# A nanobody against Bacillales thioredoxin

A phenylalanine on a β-strand marks this site on the target, thioredoxin from Bacillales. A valine and several charged residues flank it, and helices lie nearby.

Target sequence: MQEYVELTELLTDIEGHPLSLLFIKTANCGVCDVTYVRTVELLKQYPQVKSMVASMEKMPNLSGEFLVFTAPAILLFMDGKEVFRQARFVSFDKLENVLKLTVDAT

Starting nanobody: QVQLQESGGGLVQPGGSLRLSCAASGFTFSDAAMSWVRQAPGEGREWVSDILFNGRLKTYADSVKGRFTIARDNVKNTLYLLMDSLKSDDTAVYYCARPKYGIGEGDLDEYDHWGQGTQVTVSS

Predicted complex (target, then binder):
Amino acid sequence: MQEYVELTELLTDIEGHPLSLLFIKTANCGVCDVTYVRTVELLKQYPQVKSMVASMEKMPNLSGEFLVFTAPAILLFMDGKEVFRQARFVSFDKLENVLKLTVDAT
Amino acid sequence: QVQLQESGGGLVQPGGSLRLSCAASGFTFSDAAMSWVRQAPGEGREWVSDILFNGRLKTYADSVKGRFTIARDNVKNTLYLLMDSLKSDDTAVYYCARPKYGIGEGDLDEYDHWGQGTQVTVSS
Repeated sequence: MQEYVELTELLTDIEGHPLSLLFIKTANCGVCDVTYVRTVELLKQYPQVKSMVASMEKMPNLSGEFLVFTAPAILLFMDGKEVFRQARFVSFDKLENVLKLTVDAT
Repeated sequence: QVQLQESGGGLVQPGGSLRLSCAASGFTFSDAAMSWVRQAPGEGREWVSDILFNGRLKTYADSVKGRFTIARDNVKNTLYLLMDSLKSDDTAVYYCARPKYGIGEGDLDEYDHWGQGTQVTVSS
């Protein structure tokens, strides 16, 4: 995943791609690390999805922009508009189903 | 002042069909994903189907896949559920609901507004 530290660059790339996934993490979060690895493995099957990662510590305005207050969080965007999110508890079955459907819909 | 009003419920024989409607007002309907959720007597609420704001993505619970079709008319601000091959297990109150953040897939905490519901009864 491409790492972002500036909100403006992140928002530009969300709007610039037909499909994008934003992974939101915090420092010292073992669940974030495990969830990140599983998300990277899943996204190998979906190369059309722009994959992005941001840290709440490196980008303090991230939480207010996306209304995300827990980590890990996964947000999916279609044509710059949010279409799906999971926070705290990530279901990879639901995530994969939505990824497949959004790819098929583009 | 968001309002969701379901209609089109009723009594139907097994194998029959119904079309549910949900009239939406008080928000920009074409910007929102929409959902159908049902509640059978004595049971919790069960997610039925989602549709994206532009209608290009539709998801269904396994229990209704192939029998139900979700649709929307963004000119009339109306959500639909076309129900075919109805079974007794489909007897429930059907709710129109608005997800907070796009496709909700059955997490009841992820809806910010609900309609009053419309009763569907499939009689044996």

All structures and outcomes here are computed predictions about the interface, not measurements. Numbering is sequential along each chain, not by an antibody scheme. Each step alters the running best, initially the starting nanobody, and residues are the binder's unless marked as the target's.

## CDR loops along the target strand

Problem: Predict how target engagement responds to tryptophan in place of Phe53, phenylalanine in place of Tyr101 and isoleucine in place of Gly104.

Solution: Predicted engagement is stronger, and all three carry forward. In CDR2, Trp53 keeps target Lys81 and adds target Val83. In CDR3, Phe101 keeps target Arg85 and adds target Leu67, while Ile104 meets target Val98 and takes over Ile103's backbone hydrogen bond to target Val83. Added nonpolar contact may outweigh the loss of Asp31's salt bridge and Glu105's hydrogen bond, though no replacement earns individual credit.

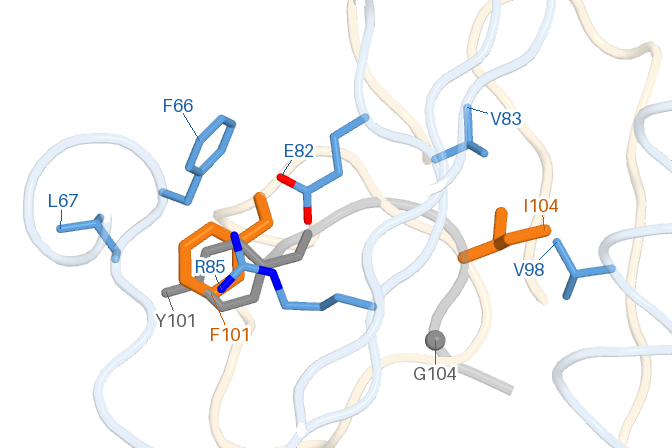
Phenylalanine in place of Tyr101 and isoleucine in place of Gly104 (old gray, new orange), with target Leu67, Val83, Arg85 and Val98 (blue). The close-ups each come from a single predicted structure, whose polar contacts are dashed; the description keeps to bonds found in a majority of the models.

Problem: Could you tell me whether leucine in place of Gly102, methionine in place of Glu105 and aspartate in place of Glu110 improve affinity?

Solution: No, predicted affinity drops sharply. Glu105 lies against target Phe84 beforehand, with Gly102 grazing target Glu82 and Glu110 grazing target Arg85. The variant cannot be placed reliably, so the cause is unclear.

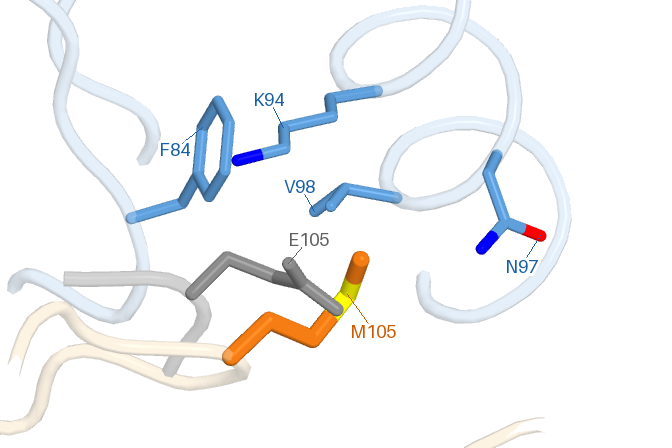
Methionine in place of Glu105, with target Phe84, Lys94 and Asn97.

Problem: Compared with the running best, does threonine in place of Asp31 improve binding?

Solution: No, predicted binding is on a par, so Asp31 stays. Either CDR1 residue makes a backbone hydrogen bond to target Lys81, which apparently needs no negative charge.

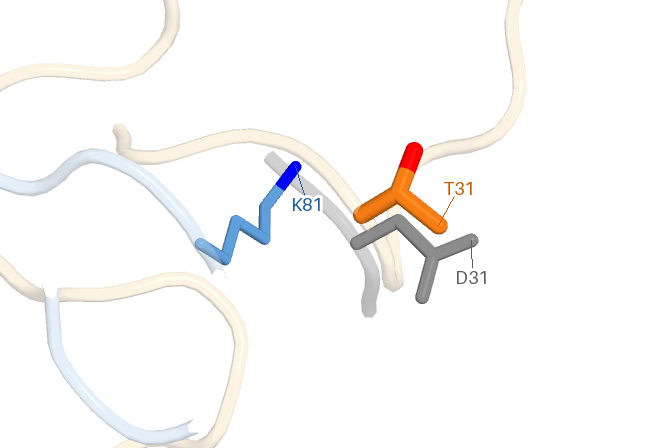
Threonine in place of Asp31, with target Lys81.

## CDR2 and the aromatic contacts

Problem: Will the variant with asparagine in place of Leu52 and lysine in place of Arg56 bind worse?

Solution: No, it is predicted to bind better and becomes the running best. Leu52's packing against target Val83 and Arg56's hydrogen bond to target Ala105 give way to glancing contacts. However, Leu57 now reaches target Val83 and Ile103 regains its backbone bond there, so the benefit may be indirect.

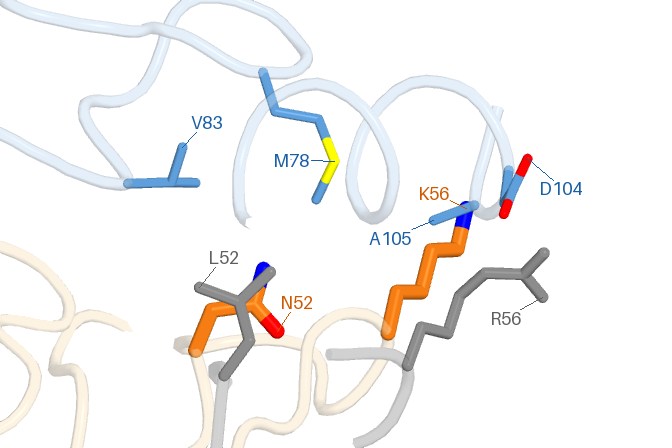
Lysine in place of Arg56 and asparagine in place of Leu52, with target Met78, Val83 and Ala105.

Problem: Predict the consequence of leucine in place of Asp31, arginine in place of Trp53 and lysine in place of Phe101.

Solution: Expect far weaker engagement. No dependable pose emerges. The rings being replaced rest against target Lys81 and Arg85, so positive charges there may be repelled, although Leu31 could also contribute.

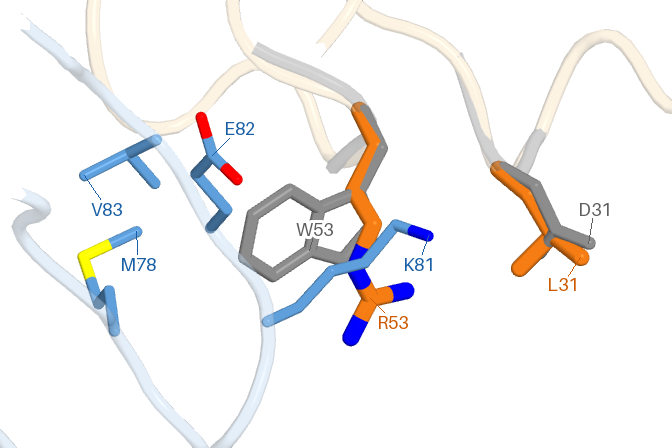
Arginine in place of Trp53 and leucine in place of Asp31, laid onto the earlier pose beside target Met78, Lys81 and Val83.

Problem: Please tell me whether tyrosine in place of Leu57 and glycine in place of Lys58 improve affinity.

Solution: No, computed affinity falls steeply, and the binder's placement becomes uncertain. Leu57 fits among target Val83, Leu101 and Thr102, whereas Lys58 only skims target Leu101. Tyrosine may be too bulky, or glycine may loosen CDR2.

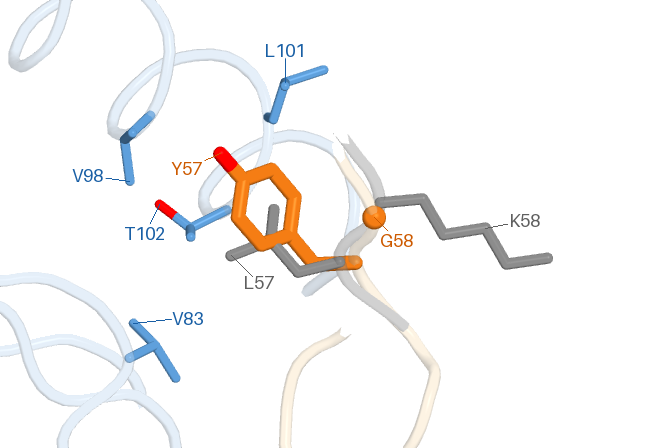
Tyrosine in place of Leu57 and glycine in place of Lys58, with target Val83, Leu101 and Thr102.

Problem: Against the running best, does valine in place of Phe101 improve binding?

Solution: No, predicted binding declines. Valine touches target Glu82 instead of target Leu67 and Arg85, probably being too short to span that pair. Ile103 also loses target Val98.

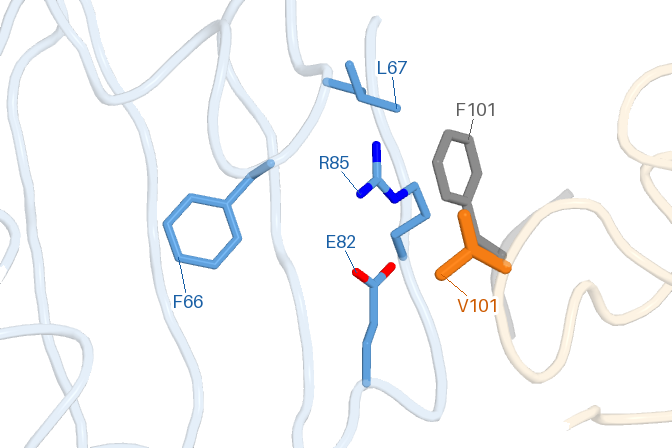
Valine in place of Phe101, with target Leu67, Glu82 and Arg85.

Problem: Will tyrosine in place of Trp53 make binding worse?

Solution: No, modelled binding is about equal, and Trp53 stays. The smaller ring keeps target Lys81 but loses target Met78 and Val83. Leu57 picks up that methionine, perhaps compensating.

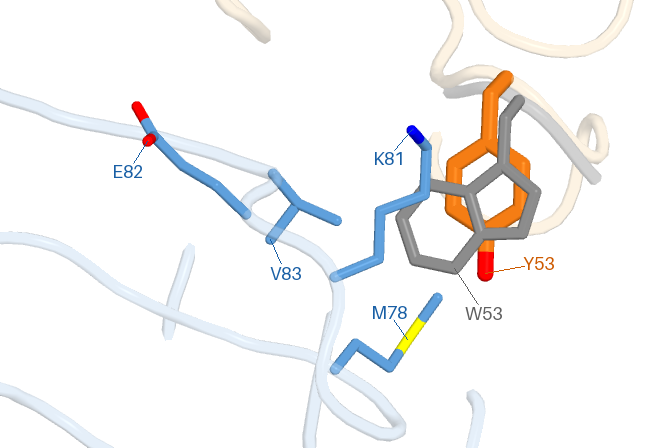
Tyrosine in place of Trp53, with target Met78, Lys81 and Val83.

Problem: Predict the consequence of tyrosine in place of Phe101.

Solution: Expect little change in engagement, so Phe101 stays. Both rings cover target Leu67 and Arg85. Together with the valine result, this suggests that the ring matters and the hydroxyl hardly does.

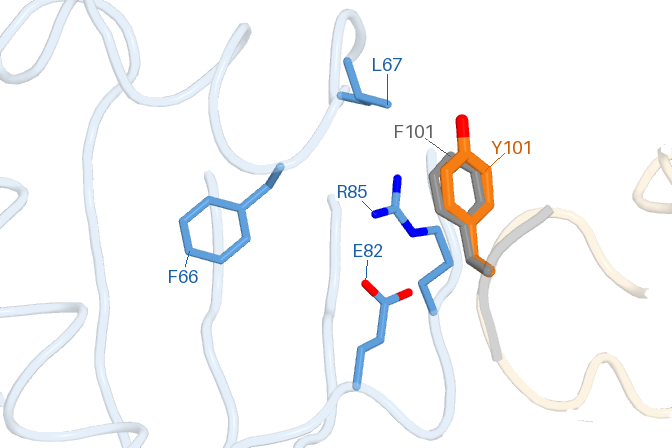
Tyrosine in place of Phe101, with target Leu67 and Arg85.

## Between the target strand and helix

Problem: Could you say whether phenylalanine in place of Thr59, serine in place of Gly102 and glycine in place of Glu105 improve affinity?

Solution: No, predicted affinity drops. Phe59 adds target Val98, and Ser102 settles against target Glu82 and Val83. Gly105 keeps the backbone bond to target Lys94 but loses glutamate's packing there and its hydrogen bond to target Asn97, possibly outweighing those gains.

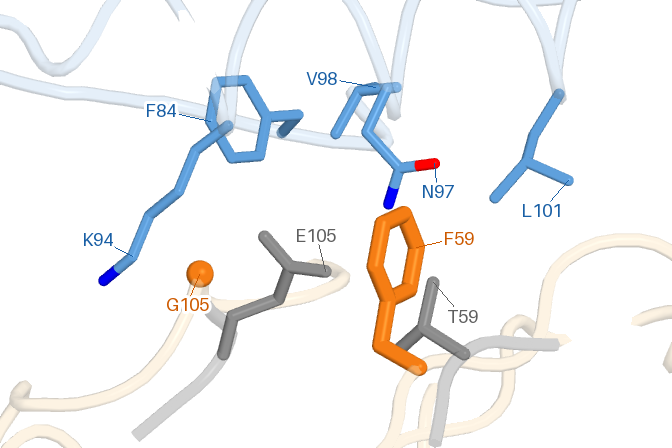
Glycine in place of Glu105 and phenylalanine in place of Thr59, with target Lys94, Asn97, Val98 and Leu101.

Problem: Compared with the running best, does isoleucine in place of Leu57 improve binding?

Solution: Yes, predicted binding improves, and Ile57 carries forward. It retains target Val83, Leu101 and Thr102 and adds target Met78. Branching nearer the backbone seems to suit this largely nonpolar patch.

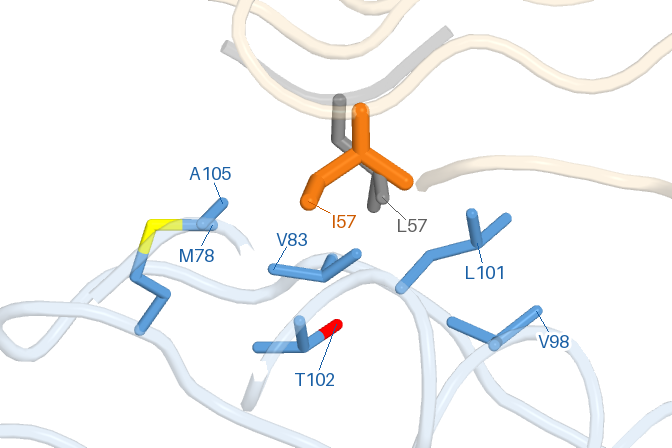
Isoleucine in place of Leu57, with target Met78, Val83, Leu101 and Thr102.

Problem: Is the variant with tryptophan in place of Ile103 going to bind worse?

Solution: Yes, far worse by prediction. Tryptophan touches target Val83 and Phe84 but loses the backbone bond to that valine, and Glu105 loses its bonds to target Lys94 and Asn97. The large ring probably displaces CDR3.

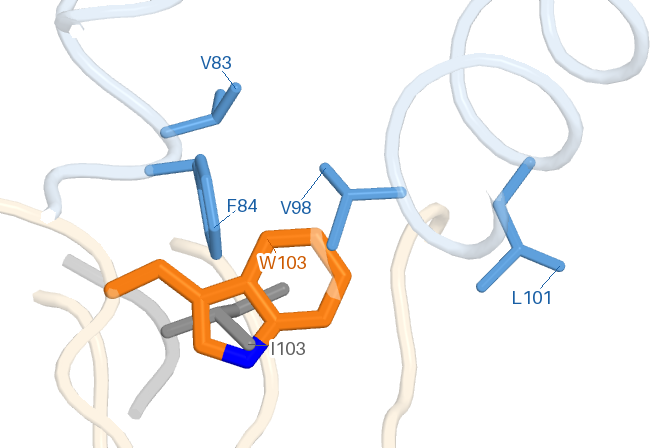
Tryptophan in place of Ile103, with target Val83, Phe84 and Val98.

Problem: Predict the consequence of leucine in place of Ile104.

Solution: Expect similar engagement, so Ile104 stays. By this step it has no steady target contact, and leucine merely brushes target Lys94, so their different shapes probably matter little.

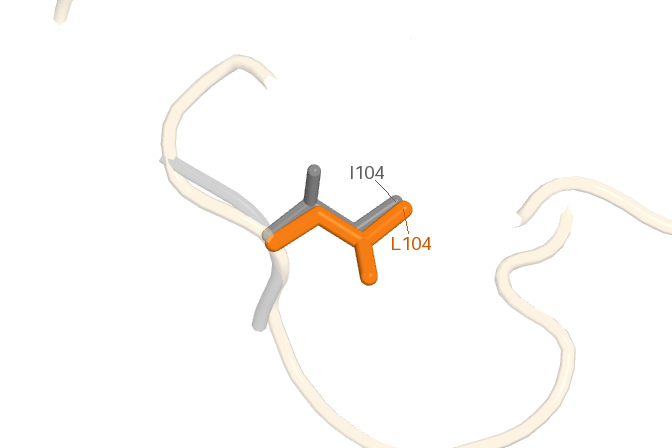
Leucine in place of Ile104, with no target residue close enough to draw.

Problem: Would you tell me whether methionine in place of Trp53 and aspartate in place of Glu105 improve affinity?

Solution: No, predicted affinity drops greatly, with no trustworthy pose. Aspartate may be too short to reproduce Glu105's contacts with target Lys94, Asn97 and Val98. Removing the ring beside target Lys81 could also hurt.

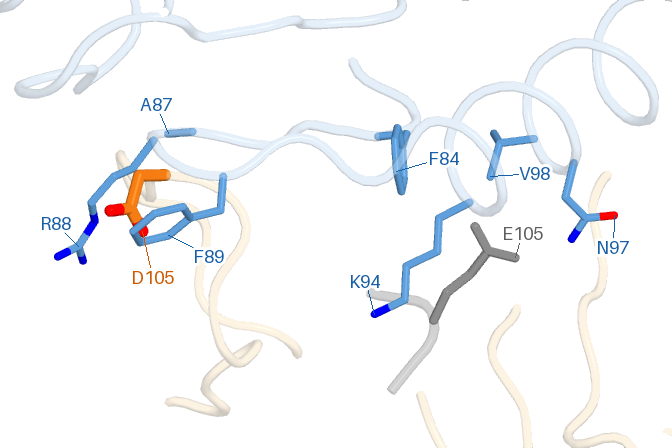
Aspartate in place of Glu105, laid onto the earlier pose beside target Phe84, Lys94, Asn97 and Val98.

## Around CDR3 and CDR2

Problem: Relative to the running best, does leucine in place of Tyr111 improve binding?

Solution: Yes, modelled binding improves, and Leu111 is kept. Neither residue contacts the target steadily, yet Ile103 gains packing against target Val83 and Val98, and Glu105 against target Phe84. Leucine may help CDR3 settle more snugly.

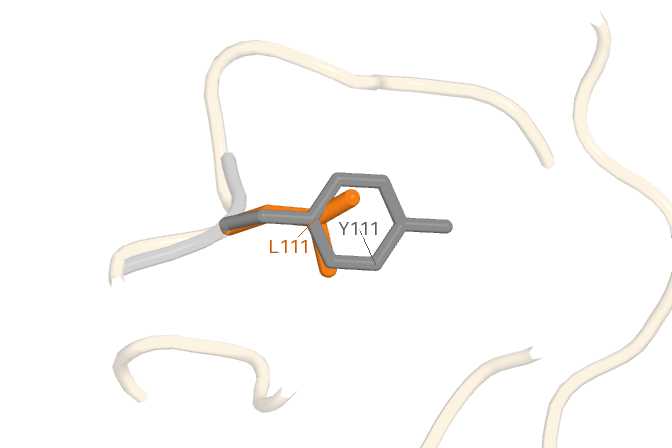
Leucine in place of Tyr111, with no target residue close enough to draw.

Problem: Will glutamine in place of Lys56 make binding worse?

Solution: No, predicted binding is about equal, and Lys56 stays. Both long side chains lean on the uncharged target Met78, so the positive charge seems dispensable.

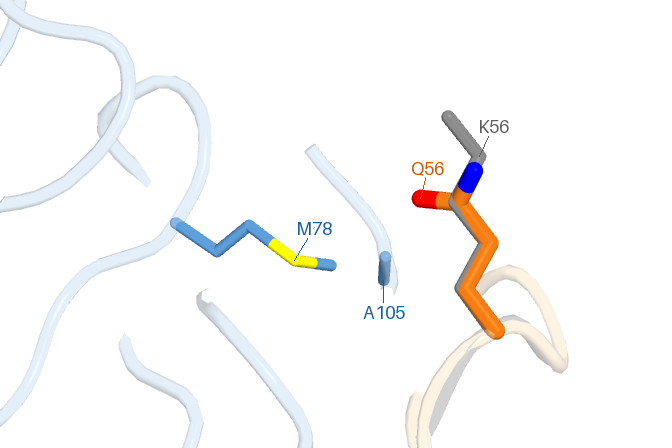
Glutamine in place of Lys56, with target Met78 and Ala105.

Problem: Predict the consequence of methionine in place of Ile57, aspartate in place of Ile103 and glutamine in place of Glu105.

Solution: Expect much weaker engagement. Met57 keeps isoleucine's partners, but Asp103 loses target Val83 and Val98, and Gln105 leaves the helix to bond with target Arg85 and Gln86. A charge in a nonpolar patch and a shifted CDR3 are plausible causes, though neither is isolated.

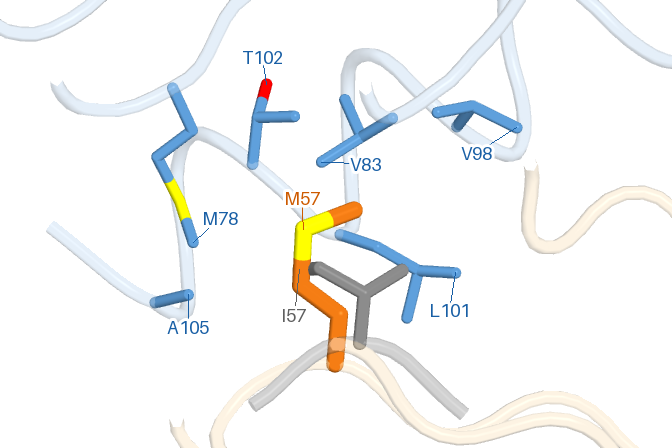
Methionine in place of Ile57, with target Met78, Val83, Leu101 and Thr102.

Problem: Could you tell me whether serine in place of Gly102 improves affinity?

Solution: No, computed affinity is steady, and Gly102 stays. Serine packs against target Glu82, Val83 and Phe84, which glycine only grazes, and hydrogen-bonds to that glutamate. The contacts do not explain the lack of gain.

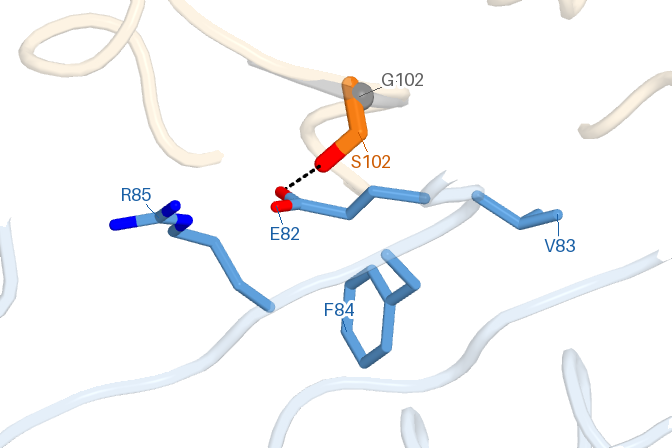
Serine in place of Gly102, with target Glu82, Val83 and Phe84.

## The whole interface

The best design overall carries Asn52, Trp53, Lys56, Ile57, Phe101, Ile104 and Leu111. It is predicted to bind far better than the start, through a confidently modelled interface.

Final sequence: QVQLQESGGGLVQPGGSLRLSCAASGFTFSDAAMSWVRQAPGEGREWVSDINWNGKIKTYADSVKGRFTIARDNVKNTLYLLMDSLKSDDTAVYYCARPKFGIIEGDLDELDHWGQGTQVTVSS

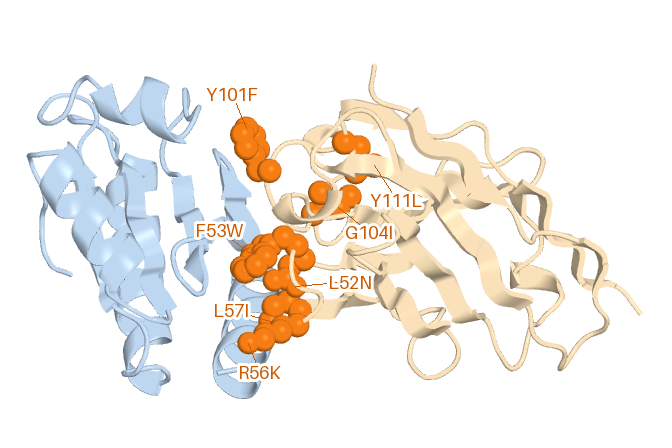
The final complex, with the target pale blue, the binder pale orange and side chains that differ from the start as orange spheres.

The predictions favor branched nonpolar side chains between the target's strand and helix. Ile57 covers target Met78, Val83, Leu101 and Thr102, while Ile103 pairs its backbone with target Val83 and rests against target Phe84 and Val98. Glutamate at binder position 105 reaches target Lys94 and Asn97. Every variant lacking it fares worse, although each also carries other replacements.

The predictions also favor phenylalanine or tyrosine at binder position 101, against target Leu67 and Arg85. They accept tryptophan or tyrosine at 53 and glycine or serine at 102, and prefer leucine to tyrosine at 111. They disfavor valine at 101 and tryptophan at 103. On the weaker evidence of combined replacements, they also discourage positive charges at 53 and 101, negative charge at 103, and tyrosine at 57 paired with glycine at 58.